# Single Mutations in a Nanobody Against a YkgJ Family Cysteine Cluster Protein

The target is a YkgJ family cysteine cluster protein from an Omnitrophica bacterium.

Target sequence: MTEHIKQFVPSRVCLQCDGCCRFKSADSPWRPKLGPEESAGLAHKITGQDWLDDDGHVRALRSCGENLCRFFNPGDHTCQIYDNRPFECALYPFVLSRSPEGVDVYVHLSCPYVQDTQGSAVLEEYIGYLKGYFQTTAVLDFLGRNAALVHDYSTFFSELQHLFTIKGLRL

Starting nanobody, numbered sequentially along the chain shown: QVQLQESGGGLVQAGGSLRLSCAASGSSISGYLMGWYRQAPGKQRELVAVISRALPKYADSVKGRFTISRDNAKNTVYLQMDSLRPEDTAVYYCNAADLGADPYDYWGQGTQVTVSS

Folding the sequences together gives this model.
């Protein structure tokens, strides 16, 4: 990642929340996906080679009847790679989805922090920040090289609120 | 774990109104993304409306006619359906989704709405 994103959810809230680290199935589409550059960067910091599946998603491990992100520690609600989180994790609760017009940005309504900040200046100011962020040449180039990080979330639109379309990006 | 029970369905003439209720027990609805879905015979279940803690979202086919609301004190979600059409005939289901990226969700048993021409 060549341009760091400002995190929307404060770390004190994020490190006490596990909503994006638990999945209904081991092959859940909500598991974070890494681009090749991101996975190479993390390979120096973690042991083993079985933390990604063939599509570049972080594996979910079965633990006590749940499917947990490989890097999540349920005992203390921490992420082993928090300081080096993938782009998708750093962007969450905002997500990218393909559309006929290009790439759309949504916010995930089921995020508890989003629920607490809907209609507030905090959320609106951050949306303004994201519009500028996704006009940055380095960011557009990163997404162009990593088109697989833009999904098709059309089956989840009941949980998503459309925000804007990224200008100057077609995948 | 939340249990959901719908009520308020029935037979109504086109142009009429109904109000559906979804009473929740076992947990507070304030911890969930609450919604209404419907399924006509031979069709897939489809979104009607969802409501976060304050802001509703509607399917295009019902905007301006249906209103979703929640009453946390009564642990109940409502769907006010006005200007009903025969195409609104379906079983209506209440849904509660846990918060999170890939949440478990819970469904009621459904309540039949039939709109006669």
């Amino acid at each position: 990642m060549t341009e760091h994103i400002k995190q929307f959810v404060p770390s004190r809230v994020c490190l006490q929340c596990d909503g994006c680290c638990r999945f209904k199935s081991a092959d859940s589409p909500w598991r974070p996906k890494l681009g090749p550059e991101e996975s190479a960067g993390l390979a120096h910091k973690i042991t083993g080679q079985d933390w990604l599946d063939d599509d570049g998603h972080v594996r979910a491990l079965r633990s006590c009847g749940e499917n947990l992100c490989r890097f999540f520690n349920p005992g203390d609600h921490t992420c082993q790679i928090y300081d080096n989180r993938p782009f998708e994790c750093a962007l969450y609760p905002f997500v990218l989805s393909r559309s006929p017009e290009g790439v759309d940005v949504y916010v995930h309504l089921s995020c508890p922090y989003v629920q607490d900040t809907q209609g507030s200046a905090v959320l609106e100011e951050y949306i303004g920040y994201l519009k500028g962020y996704f006009q940055t040449t380095a960011v557009l180039d990163f997404l162009g090289r990593n088109a697989a990080l833009v999904h098709d979330y059309s089956t989840f639109f009941s949980e998503l609120q459309h925000l804007f379309t990224i200008k100057g990006l077609r995948l | 774990q939340v249990q959901l029970q719908e009520s308020g369905g029935g037979l109504v003439q086109a142009g009429g109104s109904l109000r559906l209720s979804c009473a929740a027990s076992g947990s507070s609805i304030s911890g969930y993304l609450m919604g209404w879905y419907r399924q006509a015979p031979g069709k897939q279940r489809e979104l009607v409306a969802v409501i976060s803690r304050a802001l509703p979202k509607y399917a295009d086919s019902v905007k301006g006619r249906f209103t979703i609301s929640r009453d946390n004190a009564k642990n109940t979600v409502y769907l006010q359906m006005d200007s009903l059409r025969p195409e609104d005939t379906a079983v209506y289901y209440c849904n509660a989704a846990d918060l999170g990226a890939d949440p478990y969700d819970y469904w009621g048993q459904g309540t039949q709405v039939t709109v006669s021409s």

Every structure and every binding result below was computed, and none was measured in a laboratory.

1. A101Y, in the nanobody's third binding loop (CDR3), was predicted to weaken binding. In the starting design, Ala101 paired backbone to backbone with the target's Gly19, made a backbone hydrogen bond to Trp30, and packed against Cys20, Trp30 and Tyr92. The model of the variant was too uncertain to show which of these contacts survived. Tyrosine's large aromatic ring may simply have been too bulky here. The starting design remained the best design so far.

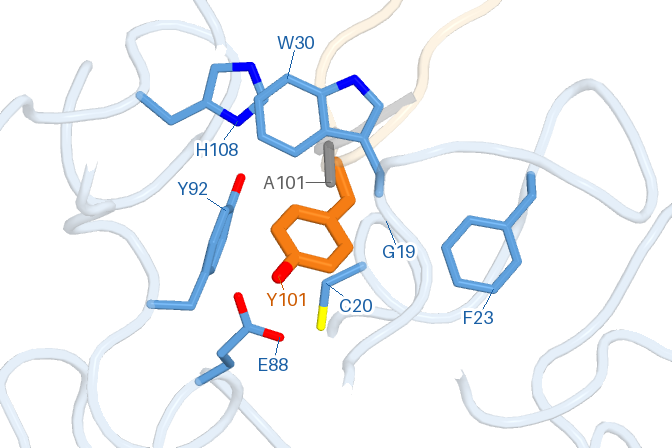
Close-up of A101Y with the old side chain in gray, the new one in orange and the target's residues in blue, including Gly19, Cys20, Trp30 and Tyr92. Throughout, dashed lines are the polar contacts of just the one model drawn; only those that persist from model to model count as bonds in the text.

2. G100P, one position earlier in CDR3, was computed to be highly unfavorable. Gly100 had met the target's Ser110 entirely through backbone hydrogen bonds. No trustworthy pose emerged for the variant. Proline's ring stiffens the backbone and limits its hydrogen bonding, which probably disturbed this pairing. The mutation was not kept.

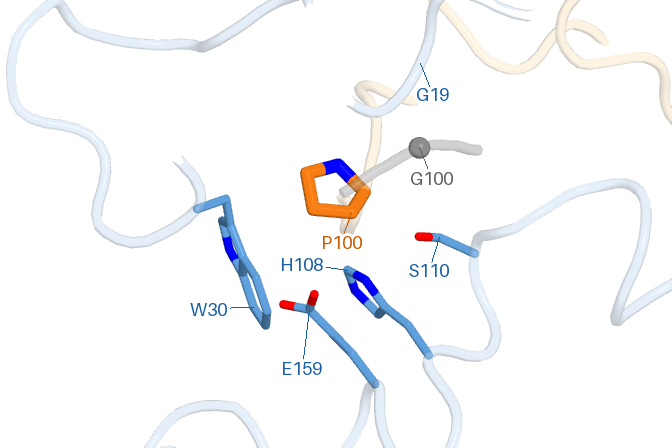
Close-up of G100P, with target residues including Trp30, His108, Ser110 and Glu159.

3. D102Q, also in CDR3, was a far poorer predicted binder than the best design so far, still the starting one. Asp102 had formed a salt bridge with the target's Lys24, and its side chain also hydrogen-bonded to that residue's backbone and to Ser28. It packed against Phe23, Lys24 and Trp30 as well. The variant's contacts could not be read with confidence. Glutamine is polar but uncharged, so the loss of the negative charge beside Lys24 is a likely cause.

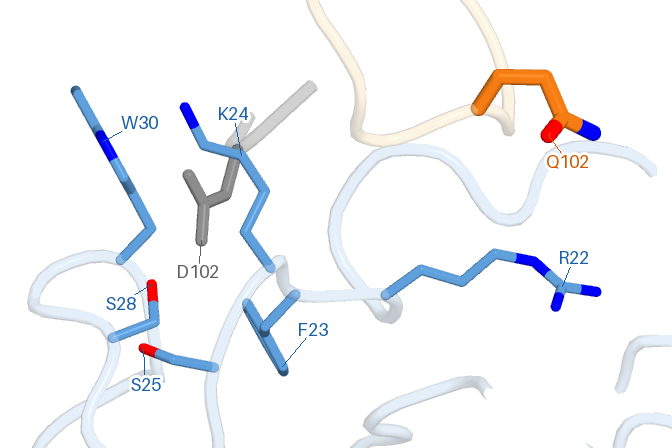
Close-up of D102Q, the variant laid onto the earlier design's pose, with target residues including Phe23, Lys24, Ser28 and Trp30.

4. L99V, a trim of one hydrophobic side chain in CDR3, gave weaker predicted binding. Leu99 had packed against Ser110, Pro112 and Gln115 of the target. The new contacts were not resolved reliably, but valine is smaller and may have filled this patch less well. Leu99 stayed in the best design so far.

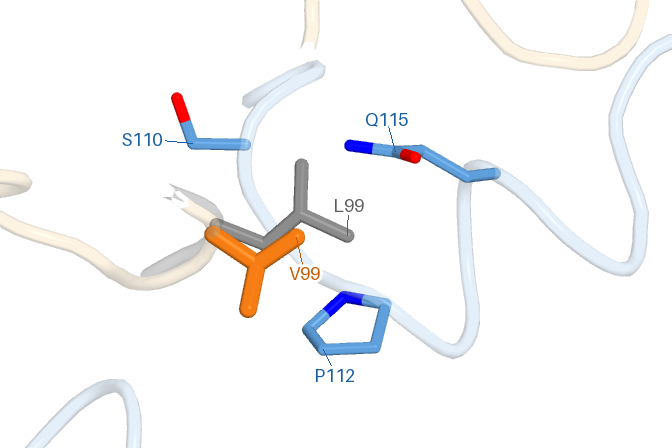
Close-up of L99V, with the target's Ser110, Pro112 and Gln115.

5. L55Y, in the second binding loop (CDR2), left predicted binding about where it was. Leu55 had packed on the target's Gln118, and Tyr55 did the same while also reaching Gly119. The additional contact brought no clear predicted gain, perhaps because both side chains are large and largely nonpolar. With no improvement, the mutation was not carried forward.

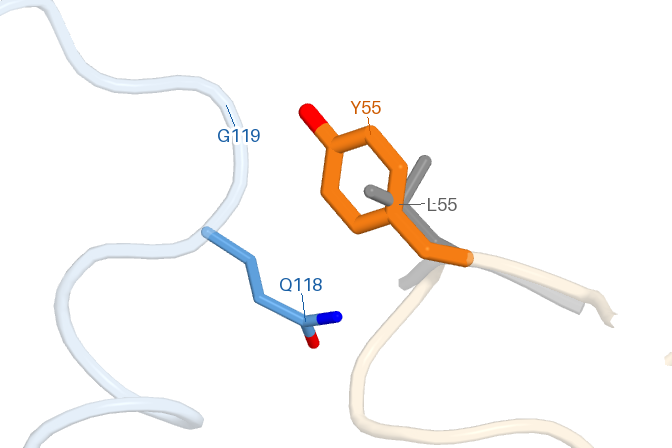
Close-up of L55Y, with the target's Gln118 and Gly119.

6. K57L, at the far end of CDR2, was predicted to diminish binding. The side chain of Lys57 had hydrogen-bonded to the backbone of the target's Phe157 and Leu160. The variant's pose was too unsure to interpret, yet leucine's side chain cannot form hydrogen bonds, which plausibly explains the loss. Lys57 was retained.

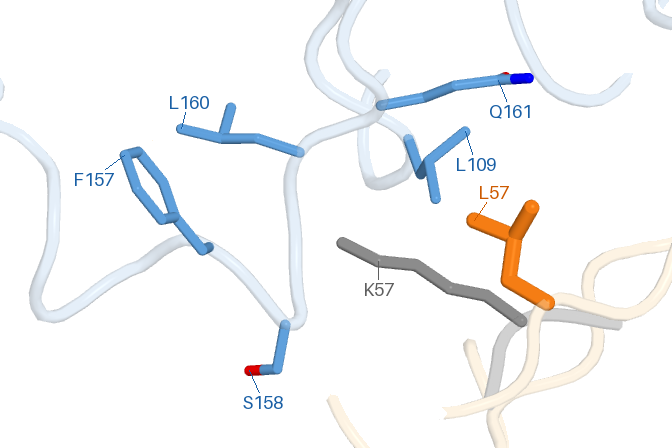
Close-up of K57L, with target residues including Phe157, Ser158 and Leu160.

7. R53Y, in CDR2, was predicted to weaken binding severely. Arg53 had done several jobs: a salt bridge with the target's Asp116, packing on Gln115, and a backbone hydrogen bond to Gln115. No dependable contacts were available for Tyr53. Tyrosine carries no positive charge to pair with Asp116, and that is the likeliest weakness. The best design so far kept Arg53.

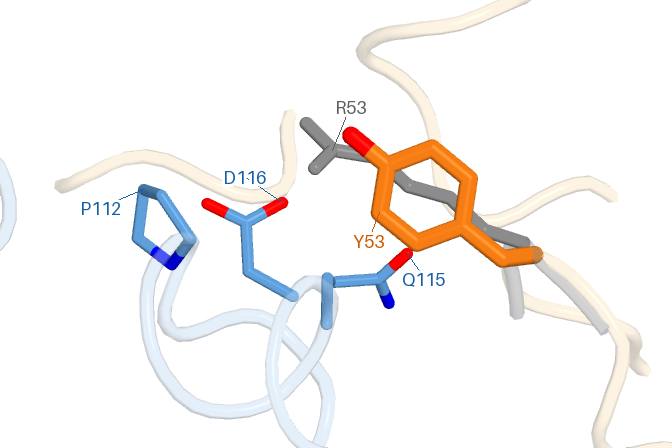
Close-up of R53Y, the variant laid onto the earlier design's pose, with the target's Pro112, Gln115 and Asp116.

8. P103H, in CDR3, was computed to be strongly unfavorable. Pro103 had touched the target through a backbone hydrogen bond to Lys24. Histidine also has a backbone that could in principle make such a bond, and the variant's pose was not clear enough to show whether it did. The contacts therefore do not explain the size of the loss. The starting design was still the best design so far.

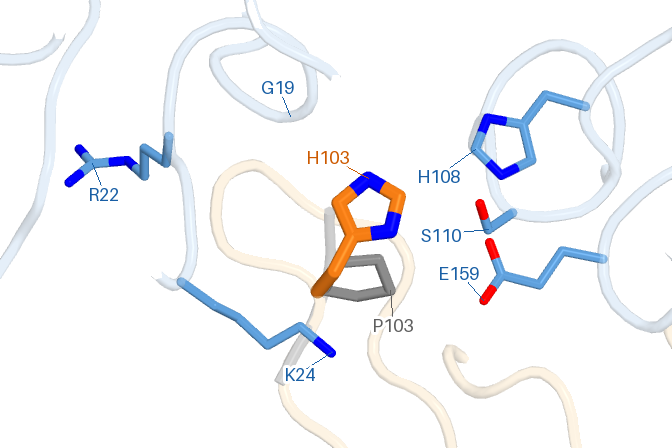
Close-up of P103H, the variant laid onto the earlier design's pose, with target residues including Lys24, His108 and Ser110.

9. A101R, back at the position of the first variant, was predicted to strengthen binding. Arg101 kept Ala101's backbone pairing with the target's Gly19 and its packing on Cys20, Trp30 and Tyr92. The backbone hydrogen bond to Trp30 gave way to one from the arginine side chain to Trp30's backbone. A long, polar side chain probably suits this spot better than tyrosine's bulky ring. A101R was carried forward into the best design so far.

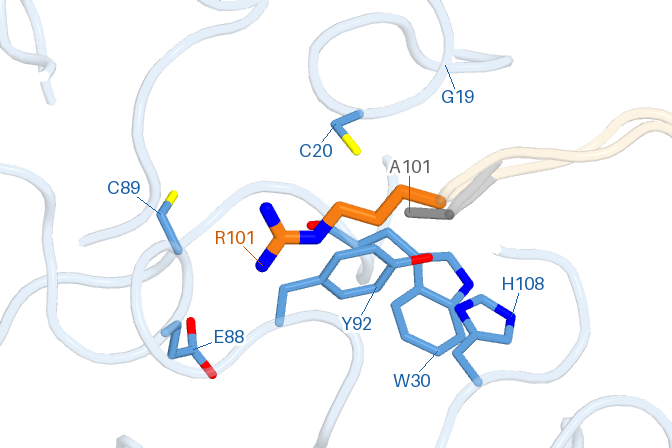
Close-up of A101R, with target residues including Gly19, Cys20, Trp30 and Tyr92.

10. D102Q, the mutation of the third variant, now made beside Arg101, was again predicted to bind far more weakly. Asp102 still had its salt bridge with the target's Lys24, its hydrogen bonds to Ser28 and the Lys24 backbone, and its packing on Phe23, Lys24 and Trp30. Once more the variant gave no reliable pose. The repeated loss fits a need for negative charge, and the best design so far remained the one with A101R.

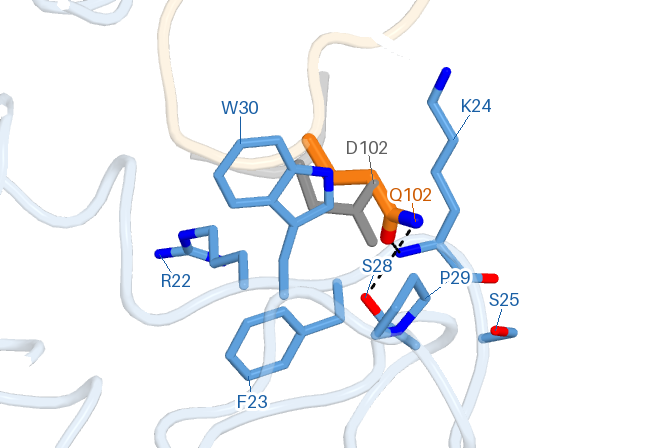
Close-up of D102Q, with target residues including Phe23, Lys24, Ser28 and Trp30.

11. D102A, at the same position, made the design a much poorer predicted binder. It put the same contacts at risk: the charge pairing with the target's Lys24, the hydrogen bonds, and the packing on Phe23 and Trp30. The new interface could not be modelled with confidence. Alanine is small and uncharged, so it could replace neither the salt bridge nor the side-chain hydrogen bonds. Asp102 was kept.

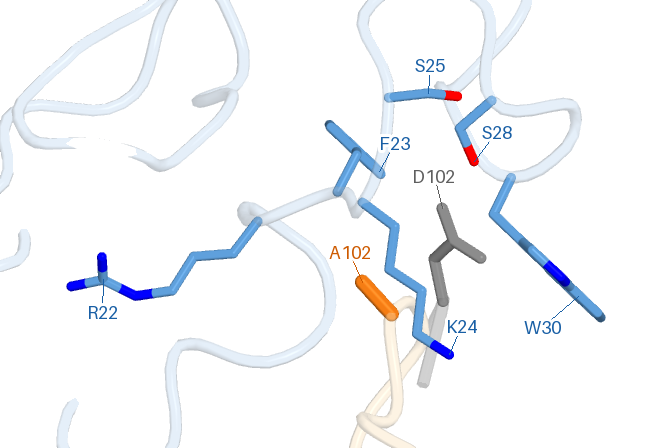
Close-up of D102A, with target residues including Phe23, Lys24, Ser28 and Trp30.

12. A54K, in CDR2, was computed to be favorable. Ala54 had made no lasting contact with the target, and Lys54 only grazed Gln118, so the contacts explain little of the gain. One possibility is that a positive charge helps in the neighborhood of the target's Asp116. The mutation was accepted, and the best design so far now carried A54K/A101R.

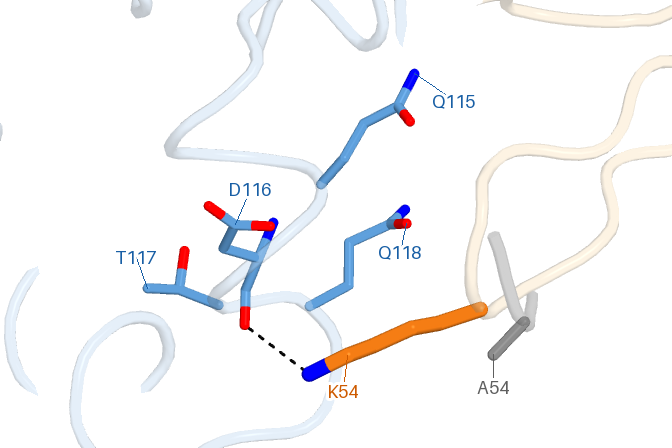
Close-up of A54K, with the target's Gln115, Asp116, Thr117 and Gln118.

13. D102M, made on that improved design, was predicted to weaken binding by a large margin. In this background Asp102 was modelled without the salt bridge, but it still hydrogen-bonded to Ser28 and to the backbone of Lys24, and packed on Phe23, Lys24 and Trp30. The variant's own contacts were unclear. Methionine has ample size but no charge, which suggests that bulk alone cannot stand in for aspartate. The mutation was dropped.

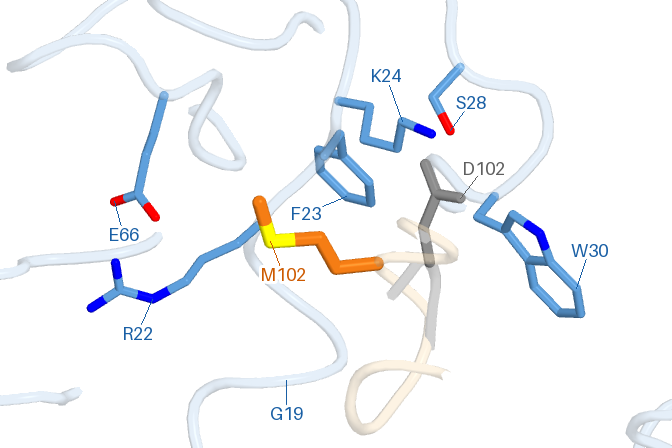
Close-up of D102M, with target residues including Phe23, Lys24, Ser28 and Trp30.

14. A97K, at the start of CDR3, was predicted to boost binding. Ala97 had no steady contact with the target, whereas Lys97 packed on Glu159 and formed a salt bridge with it. Elsewhere, the nanobody's Asp105 gained a salt bridge with the target's Lys24. The opposite charges of Lys97 and Glu159 offer a natural reason, though the share owed to Asp105 cannot be separated. The best design so far became A54K/A97K/A101R.

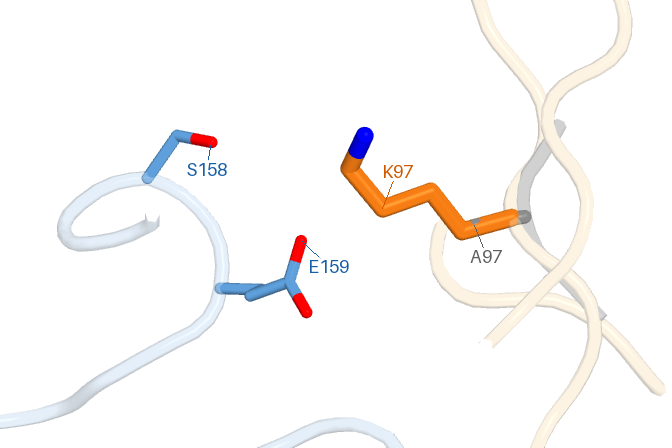
Close-up of A97K, with the target's Ser158 and Glu159.

15. Y104E, in CDR3, produced essentially no change in predicted binding. Tyr104 had packed on the target's Lys24, and Glu104 did too, although the nearby Asp102 lost its salt bridge with that lysine. Glutamate's negative charge close to Lys24 may have offset the loss. Tyr104 stayed in place.

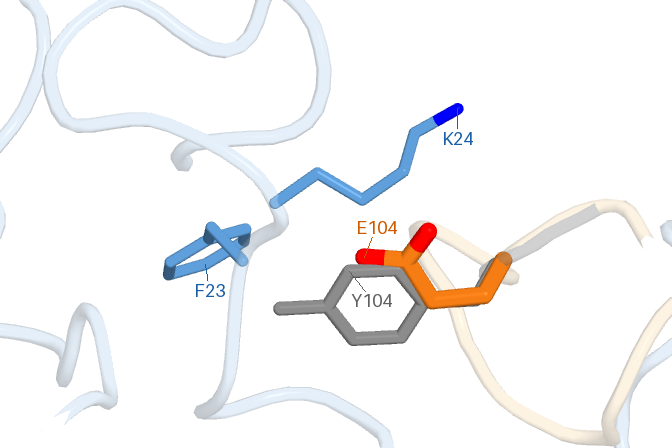
Close-up of Y104E, with the target's Phe23 and Lys24.

16. R101Q, which replaced the arginine gained earlier, was predicted to bind about as well as the best design so far. Gln101 preserved the pairing with the target's Gly19, the packing on Cys20, Trp30 and Tyr92, and the side-chain hydrogen bond to Trp30's backbone, and added one to Cys21's backbone. Nearby, Leu99 gained packing on Gln115 while Ser52 lost it. Polarity and reach thus appear to matter more here than positive charge. Arg101 was retained.

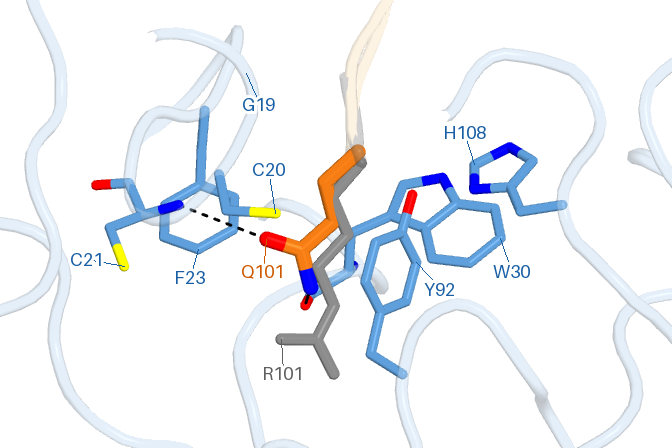
Close-up of R101Q, with target residues including Gly19, Cys20, Cys21, Trp30 and Tyr92.

17. L55R, in CDR2, was a poorer predicted binder. Leu55 had packed on the target's Gln118, but Arg55 made only fleeting contact with Gln118 and Gly119. Leucine and tyrosine had performed alike here, so a charged side chain may suit this spot less well than a largely nonpolar one. Leu55 remained.

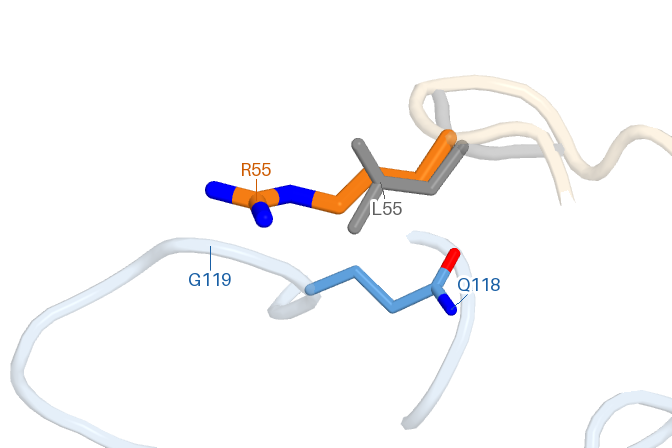
Close-up of L55R, with the target's Gln118 and Gly119.

18. Y104A, in CDR3, was predicted to weaken binding greatly. Tyr104's packing on the target's Lys24 shrank to a marginal touch from Ala104. Glutamate had maintained that packing with little predicted change, so the likely problem is alanine's small size rather than the loss of the aromatic ring. The mutation was rejected.

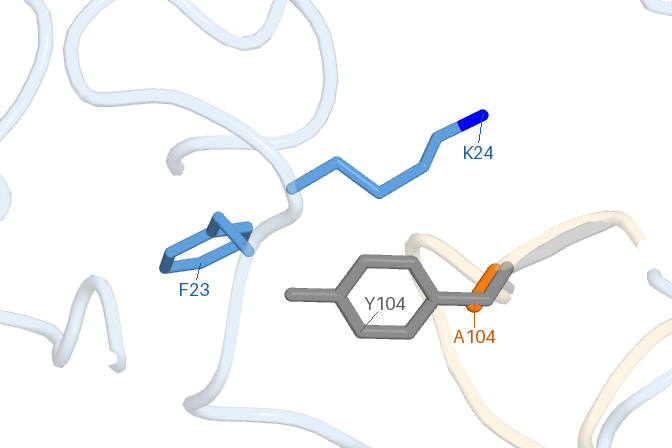
Close-up of Y104A, with the target's Phe23 and Lys24.

The overall best design was therefore A54K/A97K/A101R, predicted to bind far more strongly than the starting nanobody. In its final model, Lys54 also hydrogen-bonded to the backbone of the target's Asp116 and packed on Gln118.

Final sequence: QVQLQESGGGLVQAGGSLRLSCAASGSSISGYLMGWYRQAPGKQRELVAVISRKLPKYADSVKGRFTISRDNAKNTVYLQMDSLRPEDTAVYYCNAKDLGRDPYDYWGQGTQVTVSS

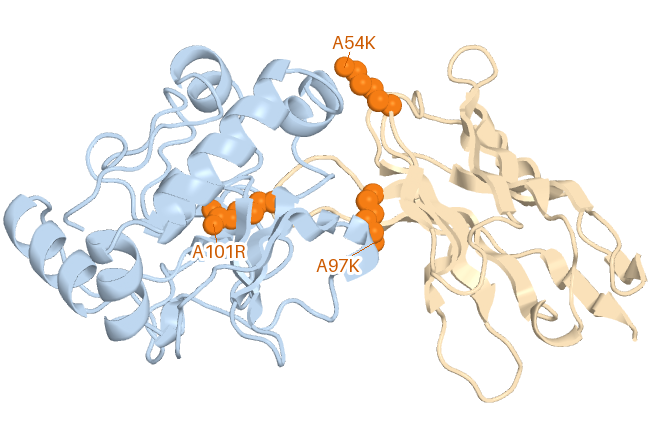
The whole final complex, with the target in pale blue, the binder in pale orange, and the side chains that differ from the start as orange spheres.

What this target wants from a binder

The predictions favor a CDR3 that holds the target at several points. Position 102 should stay aspartate, facing the target's Lys24 and Ser28: glutamine, alanine and methionine were all predicted to be far worse. Position 104 needs a side chain large enough to cover Lys24, and tyrosine or glutamate served. Position 101 favors a long, polar side chain such as arginine or glutamine, and not tyrosine. Gly100 and Pro103 are best left alone, at least against proline and histidine respectively, and Leu99 was preferred to the smaller valine.

Charge matching also matters at the edges. Lysine at 97 suits the target's Glu159, and arginine at 53 suits Asp116, where tyrosine did badly. Lysine at 54 was predicted to help, though the reason is less certain. In CDR2, Lys57 is favored over leucine for its hydrogen bonds to the target's backbone, while position 55 prefers leucine or tyrosine to arginine.

What to avoid, then, is removing charge beside Lys24 or Asp116, shrinking side chains that cover the surface, and stiffening the backbone at Gly100. Most of these positions saw only one or two replacements, so the lessons are predictions to test, not settled rules.